Designing a minibinder for the 50S ribosomal protein L7ae-like protein from Bacillota

Target sequence: MYKKNMDKEKLEQMLNTSSKVVGSKQVLKGISDSTVRCVIVASDADAQIKKRIVAQAKAYGVEIVYVASKKRLGESAGVEVSAAAVGIVEAKA

Starting binder sequence: MIEEEFLELFQLMEEYFEERYRRSRRSRRRLEEFRSQFPTLFRLYRRNGPRAVVAVFRVIARN

Folding the sequences together gives this model.
């Protein structure tokens, strides 16, 4: 009887098929139009930008994940510039 | 149980991280940062399923 619901192959498949939007403007839009499921916010981003994103995410029930650095977040998102926020765009499985 | 399903995924993501990122001070710090997200990732799992959690992992574990 198979008890395990996840394995390395499935994890790699999901890693390869995930999609995202990058930048505060696209994230705010994605929260309001329900395409963004989770927001990743850089703790060192501009305070007004963070406040706006966090408030809108909370208002729409979108989960917030914090990371330390917008430089790292930009690099992780595959852009050559800093990113204050990234929005995860995923269909429910 | 949904808690057991999430724990399986979380453990697999930890194992994936350790296999791909060498044991350095920077890697340990990033793994600790990832582990600190457990409550948030569990909520995300409950609300949006495993694909949303893996997508977050991809972003925060890369680099």
């Amino acid at each position: 009887m198979y008890k395990k619901n996840m394995d390395k192959e499935k994890l790699e498949q999901m890693l390869n098929t995930s999609s995202k939007v990058v930048g505060s403007k696209q994230v705010l839009k994605g929260i309001s139009d329900s395409t963004v499921r989770c927001v990743i916010v850089a703790s060192d981003a501009d305070a007004q930008i963070k406040k706006r994103i966090v408030a809108q995410a909370k208002a729409y029930g979108v989960e917030i994940v914090y990371v330390a650095s917008k430089k790292r977040l930009g690099e992780s998102a595959g852009v050559e510039v800093s990113a204050a926020a990234v929005g995860i765009v995923e269909a429910k499985a | 149980m949904i808690e057991e399903e999430f724990l399986e995924l979380f453990q697999l993501m930890e194992e994936y991280f350790e296999e791909r990122y060498r044991r350095s001070r920077r890697s340990r710090r990033r793994l600790e940062e990832f582990r600190s997200q457990f409550p948030t990732l569990f909520r995300l799992y409950r609300r949006n399923g495993p694909r949303a959690v893996v997508a977050v992992f991809r972003v925060i574990a890369r680099n």

All structures and outcomes here are a computer model's predictions rather than laboratory measurements.

1. The first candidate makes the binder edits M13L, in helix 1, and Q37N, in helix 2. It is superior to the starting design by the score. L13 still rests against target L11, and the shorter N37 keeps both the packing on target V65 and the hydrogen bond to the Y66 backbone. Binder E33 gains contacts with target V67 and A68, and binder V56 with target I88, which suggests a closer fit. This candidate becomes the parent, the design on which the next edits are made.

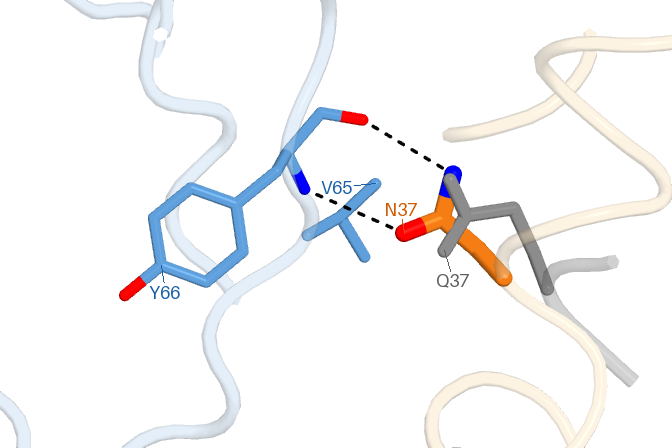
Binder edit Q37N, with the old side chain in gray, the new one in orange, and target V65 and Y66 in blue. Each close-up shows one of several predicted models, with close polar atoms joined by dashes; the text follows the consensus of the predictions, so the two can differ.

2. E5Q in helix 1 and R30K in helix 2 are predicted to be harmless. Position 5 has no stable contact in either form. R30 sits near the like charge of target R72, and K30 no longer does, but easing that possible repulsion brings no evident benefit. The parent stays.

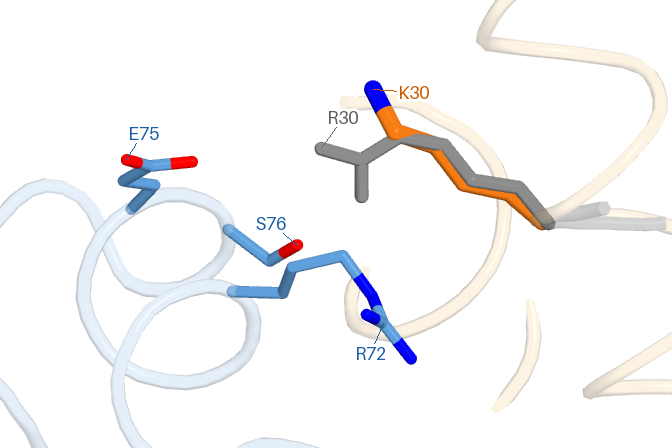
R30K, with target R72, E75 and S76.

3. With A55G and R58S, both in helix 3, the candidate is level with the parent by the score and is not adopted. G55 only grazes target I88, where alanine packed. S58 gives up the arginine's contacts with target L15 but keeps a hydrogen bond to S18, so the long side chain seems dispensable here.

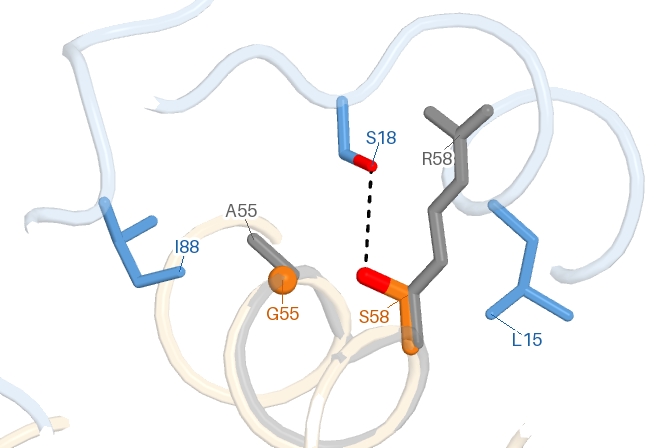
R58S and A55G, with target L15, S18 and I88.

4. Editing near both ends of the binder, with I2P and R62G, is predicted to be helpful. Position 2 has no lasting target contact before or after, and G62 loses the arginine's faint touch on target L15. Binder R29 even comes near the like charge of target R72. The contacts do not explain the gain, but this is the new parent.

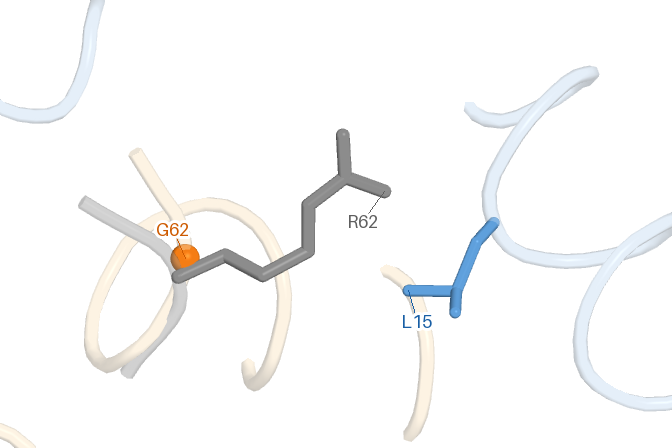
R62G, with target L15.

5. The candidate carrying L12S and A55H is inferior by the score. In helix 1, S12 exchanges packing on target D7 for a hydrogen bond to N5. H55 extends beyond target I88 to S18 and E90. Lost hydrophobic bulk at 12 or crowding at 55 could be responsible, and neither edit is kept.

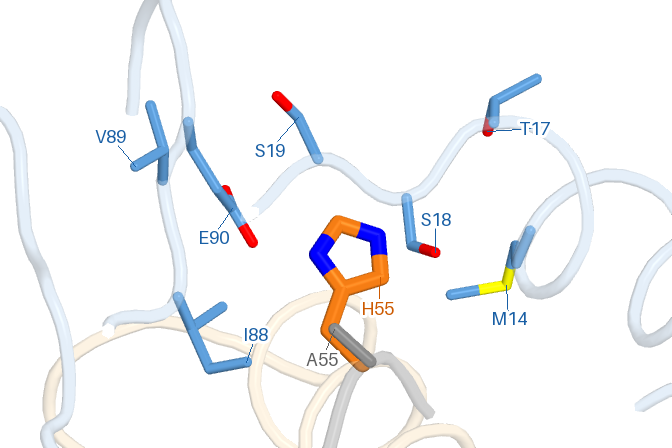
A55H, with target M14, T17, S18, I88 and E90.

6. L13I, Y16H and A55L together are predicted to be very harmful. I13 hardly reaches target L11, and H16 keeps target L11 and L15 but loses the tyrosine's contact with E12. L55 still meets target I88, while binder R58 loses its hydrogen bond to target S18. Weaker helix 1 packing is a plausible cause, as is extra bulk at 55. The parent is unchanged.

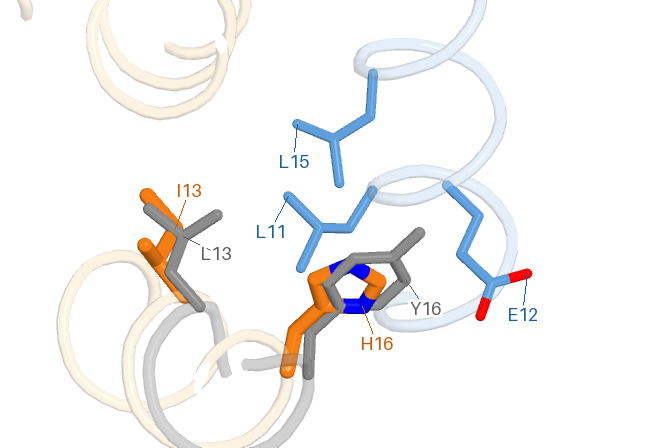
Y16H and L13I, with target L11, E12 and L15.

7. Next come Q11R in helix 1 and V59I in helix 3, which leave the score about where it was. Position 11 makes no steady contact either way. I59 keeps the packing on target I40 and the backbone hydrogen bond to S76, and trades V86 for K20. The site appears to accept either branched hydrophobic residue. The pair is not carried forward.

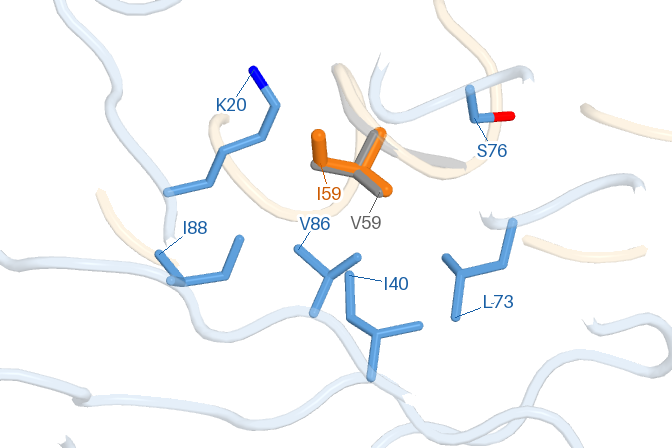
V59I, with target K20, I40, S76 and V86.

8. L44V in helix 2 and I60M in helix 3 are predicted to be harmless. The smaller V44 still covers target C38 and E63. M60 holds on to target V67 but leaves I40, and binder T40 picks up target V65. These hydrophobic swaps seem to preserve enough packing, and the parent stands.

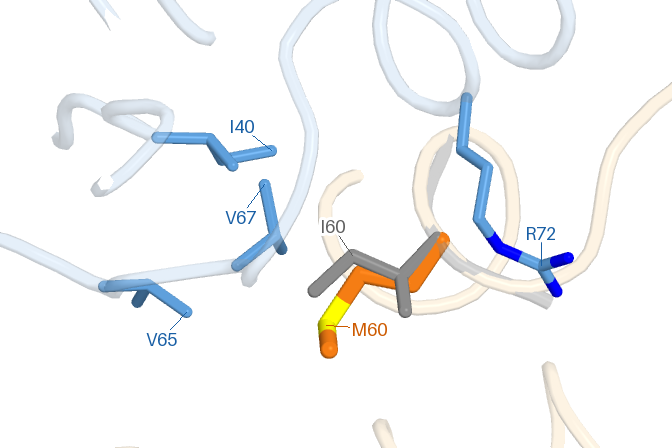
I60M, with target I40, V65, V67 and R72.

9. By the score, R30D with R51I ties with the parent. D30 turns a like-charge pairing with target R72 into a salt bridge. In helix 3, I51 retains the packing on target M14 but cannot make the arginine's hydrogen bond to T17. The effects may cancel, or both may be small. Neither edit is retained.

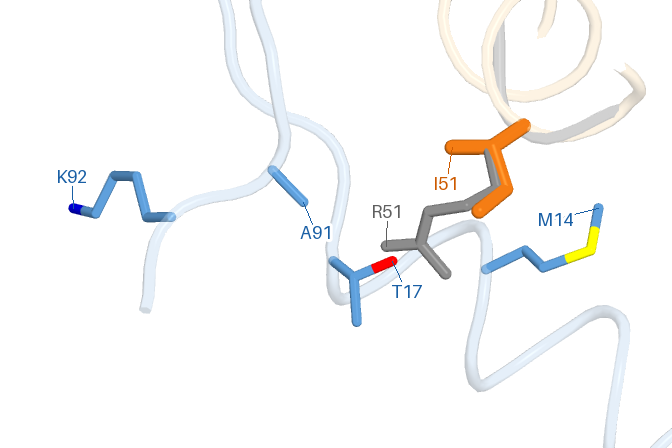
R51I, with target M14, T17, A91 and K92.

10. Two neighboring edits in helix 1, E15W and Y16K, are predicted to be harmful and are dropped. W15 reaches target K8, where glutamate had no steady contact. K16 still touches target L11 and L15 and forms a salt bridge with E12, but binder E19 loses its bridge to target K8. A slender lysine may cover the two leucines less well than a tyrosine ring does.

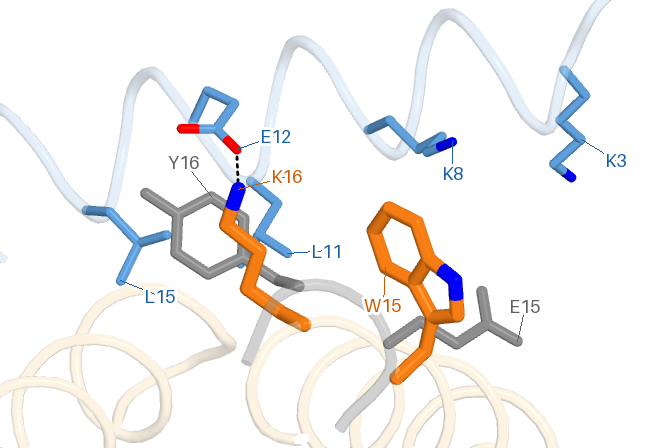
Y16K and E15W, with target K8, L11, E12 and L15.

11. N48E in helix 2 and V54W in helix 3 yield a candidate that is far inferior by the score. E48 gains a salt bridge with target R37, and W54 adds target Y2 to the valine's partners L11, M14 and L15. However, binder Y16 loses target L15, and binder V56 loses target I88. The large tryptophan may push the surfaces apart, outweighing the new contacts. The parent remains.

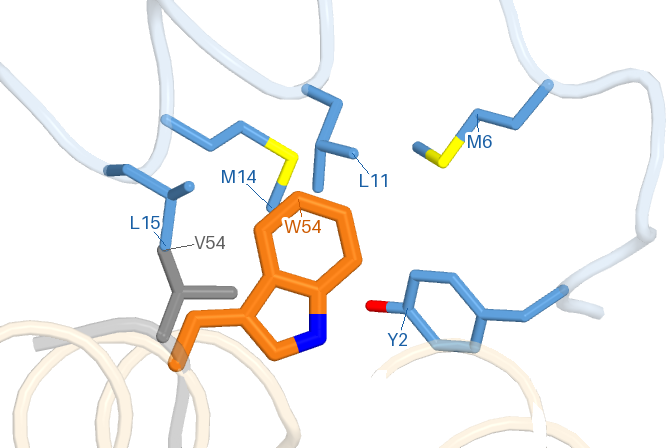
V54W, with target Y2, L11, M14 and L15.

12. E33S in helix 2, combined with F57S and R58Q in helix 3, is predicted to be strongly harmful. S33 loses the glutamate's packing on target V67, hydrogen bond to the A68 backbone and salt bridge with R72. S57 loses target L15, and binder N37 detaches from target V65 and Y66. Q58 keeps most of the arginine's contacts, and candidate 3 tolerated serine there, so the other two edits are the likelier causes. All three are discarded.

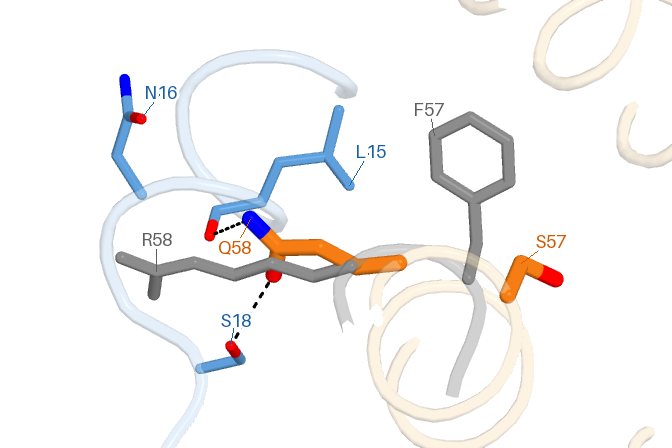
R58Q and F57S, with target L15, N16 and S18.

13. The E15L and E33W candidate is much inferior by the score and is set aside. Position 15 stays out of steady contact. W33 gives up the polar links to target A68 and R72 and takes up contacts with V65 and the Y66 backbone, the very ones that binder N37 now loses. As in candidate 12, replacing E33 appears to unsettle helix 2.

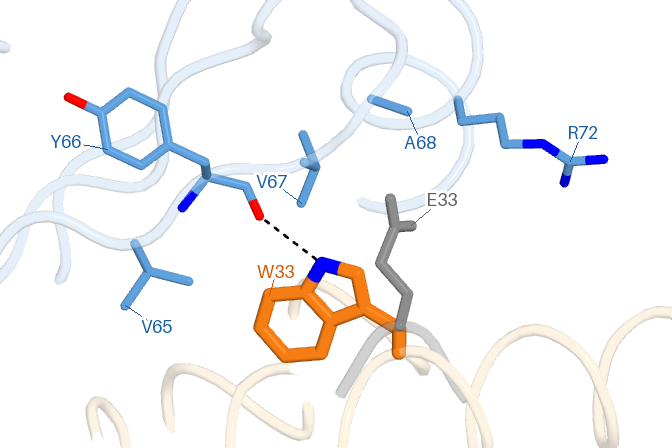
E33W, with target V65, Y66, V67, A68 and R72.

14. The combination of F17A, R26E and V59I is predicted to be helpful. Position 17, in helix 1, has no steady target contact in either form. In helix 2, the charge reversal at 26 replaces a salt bridge to target E75 with one to R72. I59 repeats its contacts from candidate 7, which brought no gain. That points toward the other two edits, perhaps an acid suiting target R72, although D30 made such a bridge in candidate 9 without net benefit. All three edits enter the new parent.

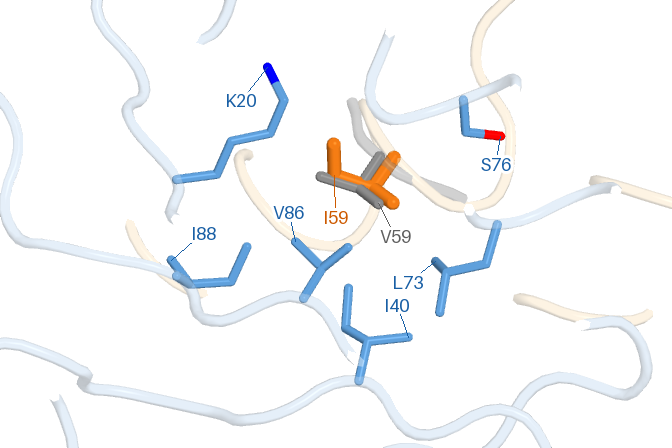
V59I, with target K20, I40, S76 and V86.

15. P50Y and I60Q, both in helix 3, make a candidate inferior to this parent by the score. Y50 spreads from target M14 to Y2, M6 and A93. Q60 keeps target V67 and adds hydrogen bonds to Y66 and R72, but binder N37 and R51 lose theirs to target Y66 and T17. Since methionine was tolerated at 60, a polar amide may suit this hydrophobic site poorly, though the bulk of Y50 could also matter. The edits are not kept.

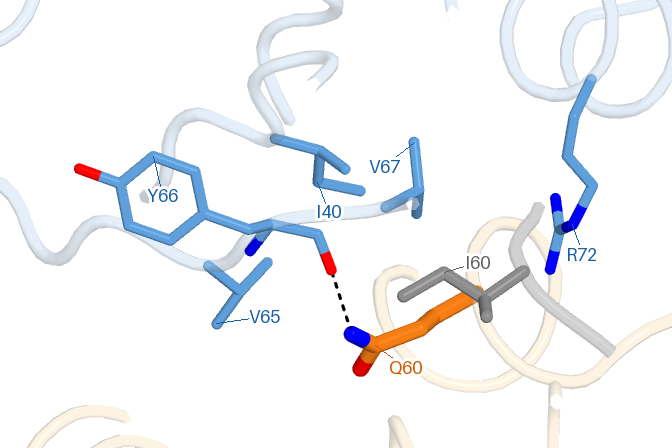
I60Q, with target I40, V65, Y66, V67 and R72.

16. L12G, Y16H and L44F are predicted to be severely harmful as a set, so the parent is retained. G12 only brushes target L11, where leucine packed on D7, K8 and L11. H16 hydrogen-bonds to target E12 and keeps L15, but loses L11. F44 stays on target C38 while shifting from E63 to R37. Uncovering target L11 is a likely cost, and glycine may also weaken helix 1.

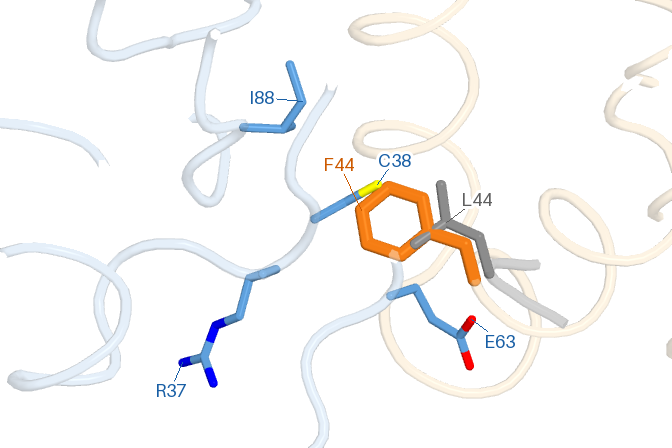
L44F, with target R37, C38, E63 and I88.

The best design is candidate 14, which carries I2P, M13L, F17A, R26E, Q37N, V59I and R62G. It is far superior to the starting design by the score, and its interface is predicted with confidence.

Final binder sequence: MPEEEFLELFQLLEEYAEERYRRSRESRRRLEEFRSNFPTLFRLYRRNGPRAVVAVFRIIAGN

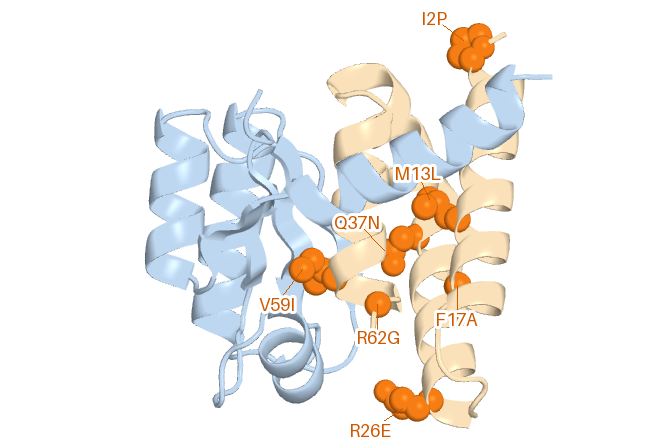
The final complex, with the target in pale blue, the binder in pale orange, and side chains that differ from the start as orange spheres.

Because edits always come in groups, lessons about single positions are inferences. The predictions favor hydrophobic cover for target L11, M14 and L15, supplied by binder L12, L13, Y16, V54 and F57. Every candidate that replaces L12, Y16, V54 or F57 fares worse. Against the target's strands, which present C38, I40, V65, V67 and I88, they favor medium-sized hydrophobic side chains at binder positions 44, 56, 59 and 60, and a small one at 55.

For polar contacts, the predictions favor keeping binder E33 and N37, which hydrogen-bond to the target backbone at A68 and Y66. Salt bridges accompany these in the final model, joining binder E19 to target K8, R20 to E12, E26 to R72, and R43 and R47 to E63. Binder positions 30, 51 and 58 appear more forgiving. The changes to avoid are added bulk at 54 or 55, tiny side chains at 12 or 57, and new contacts that come at the expense of established packing and backbone hydrogen bonds.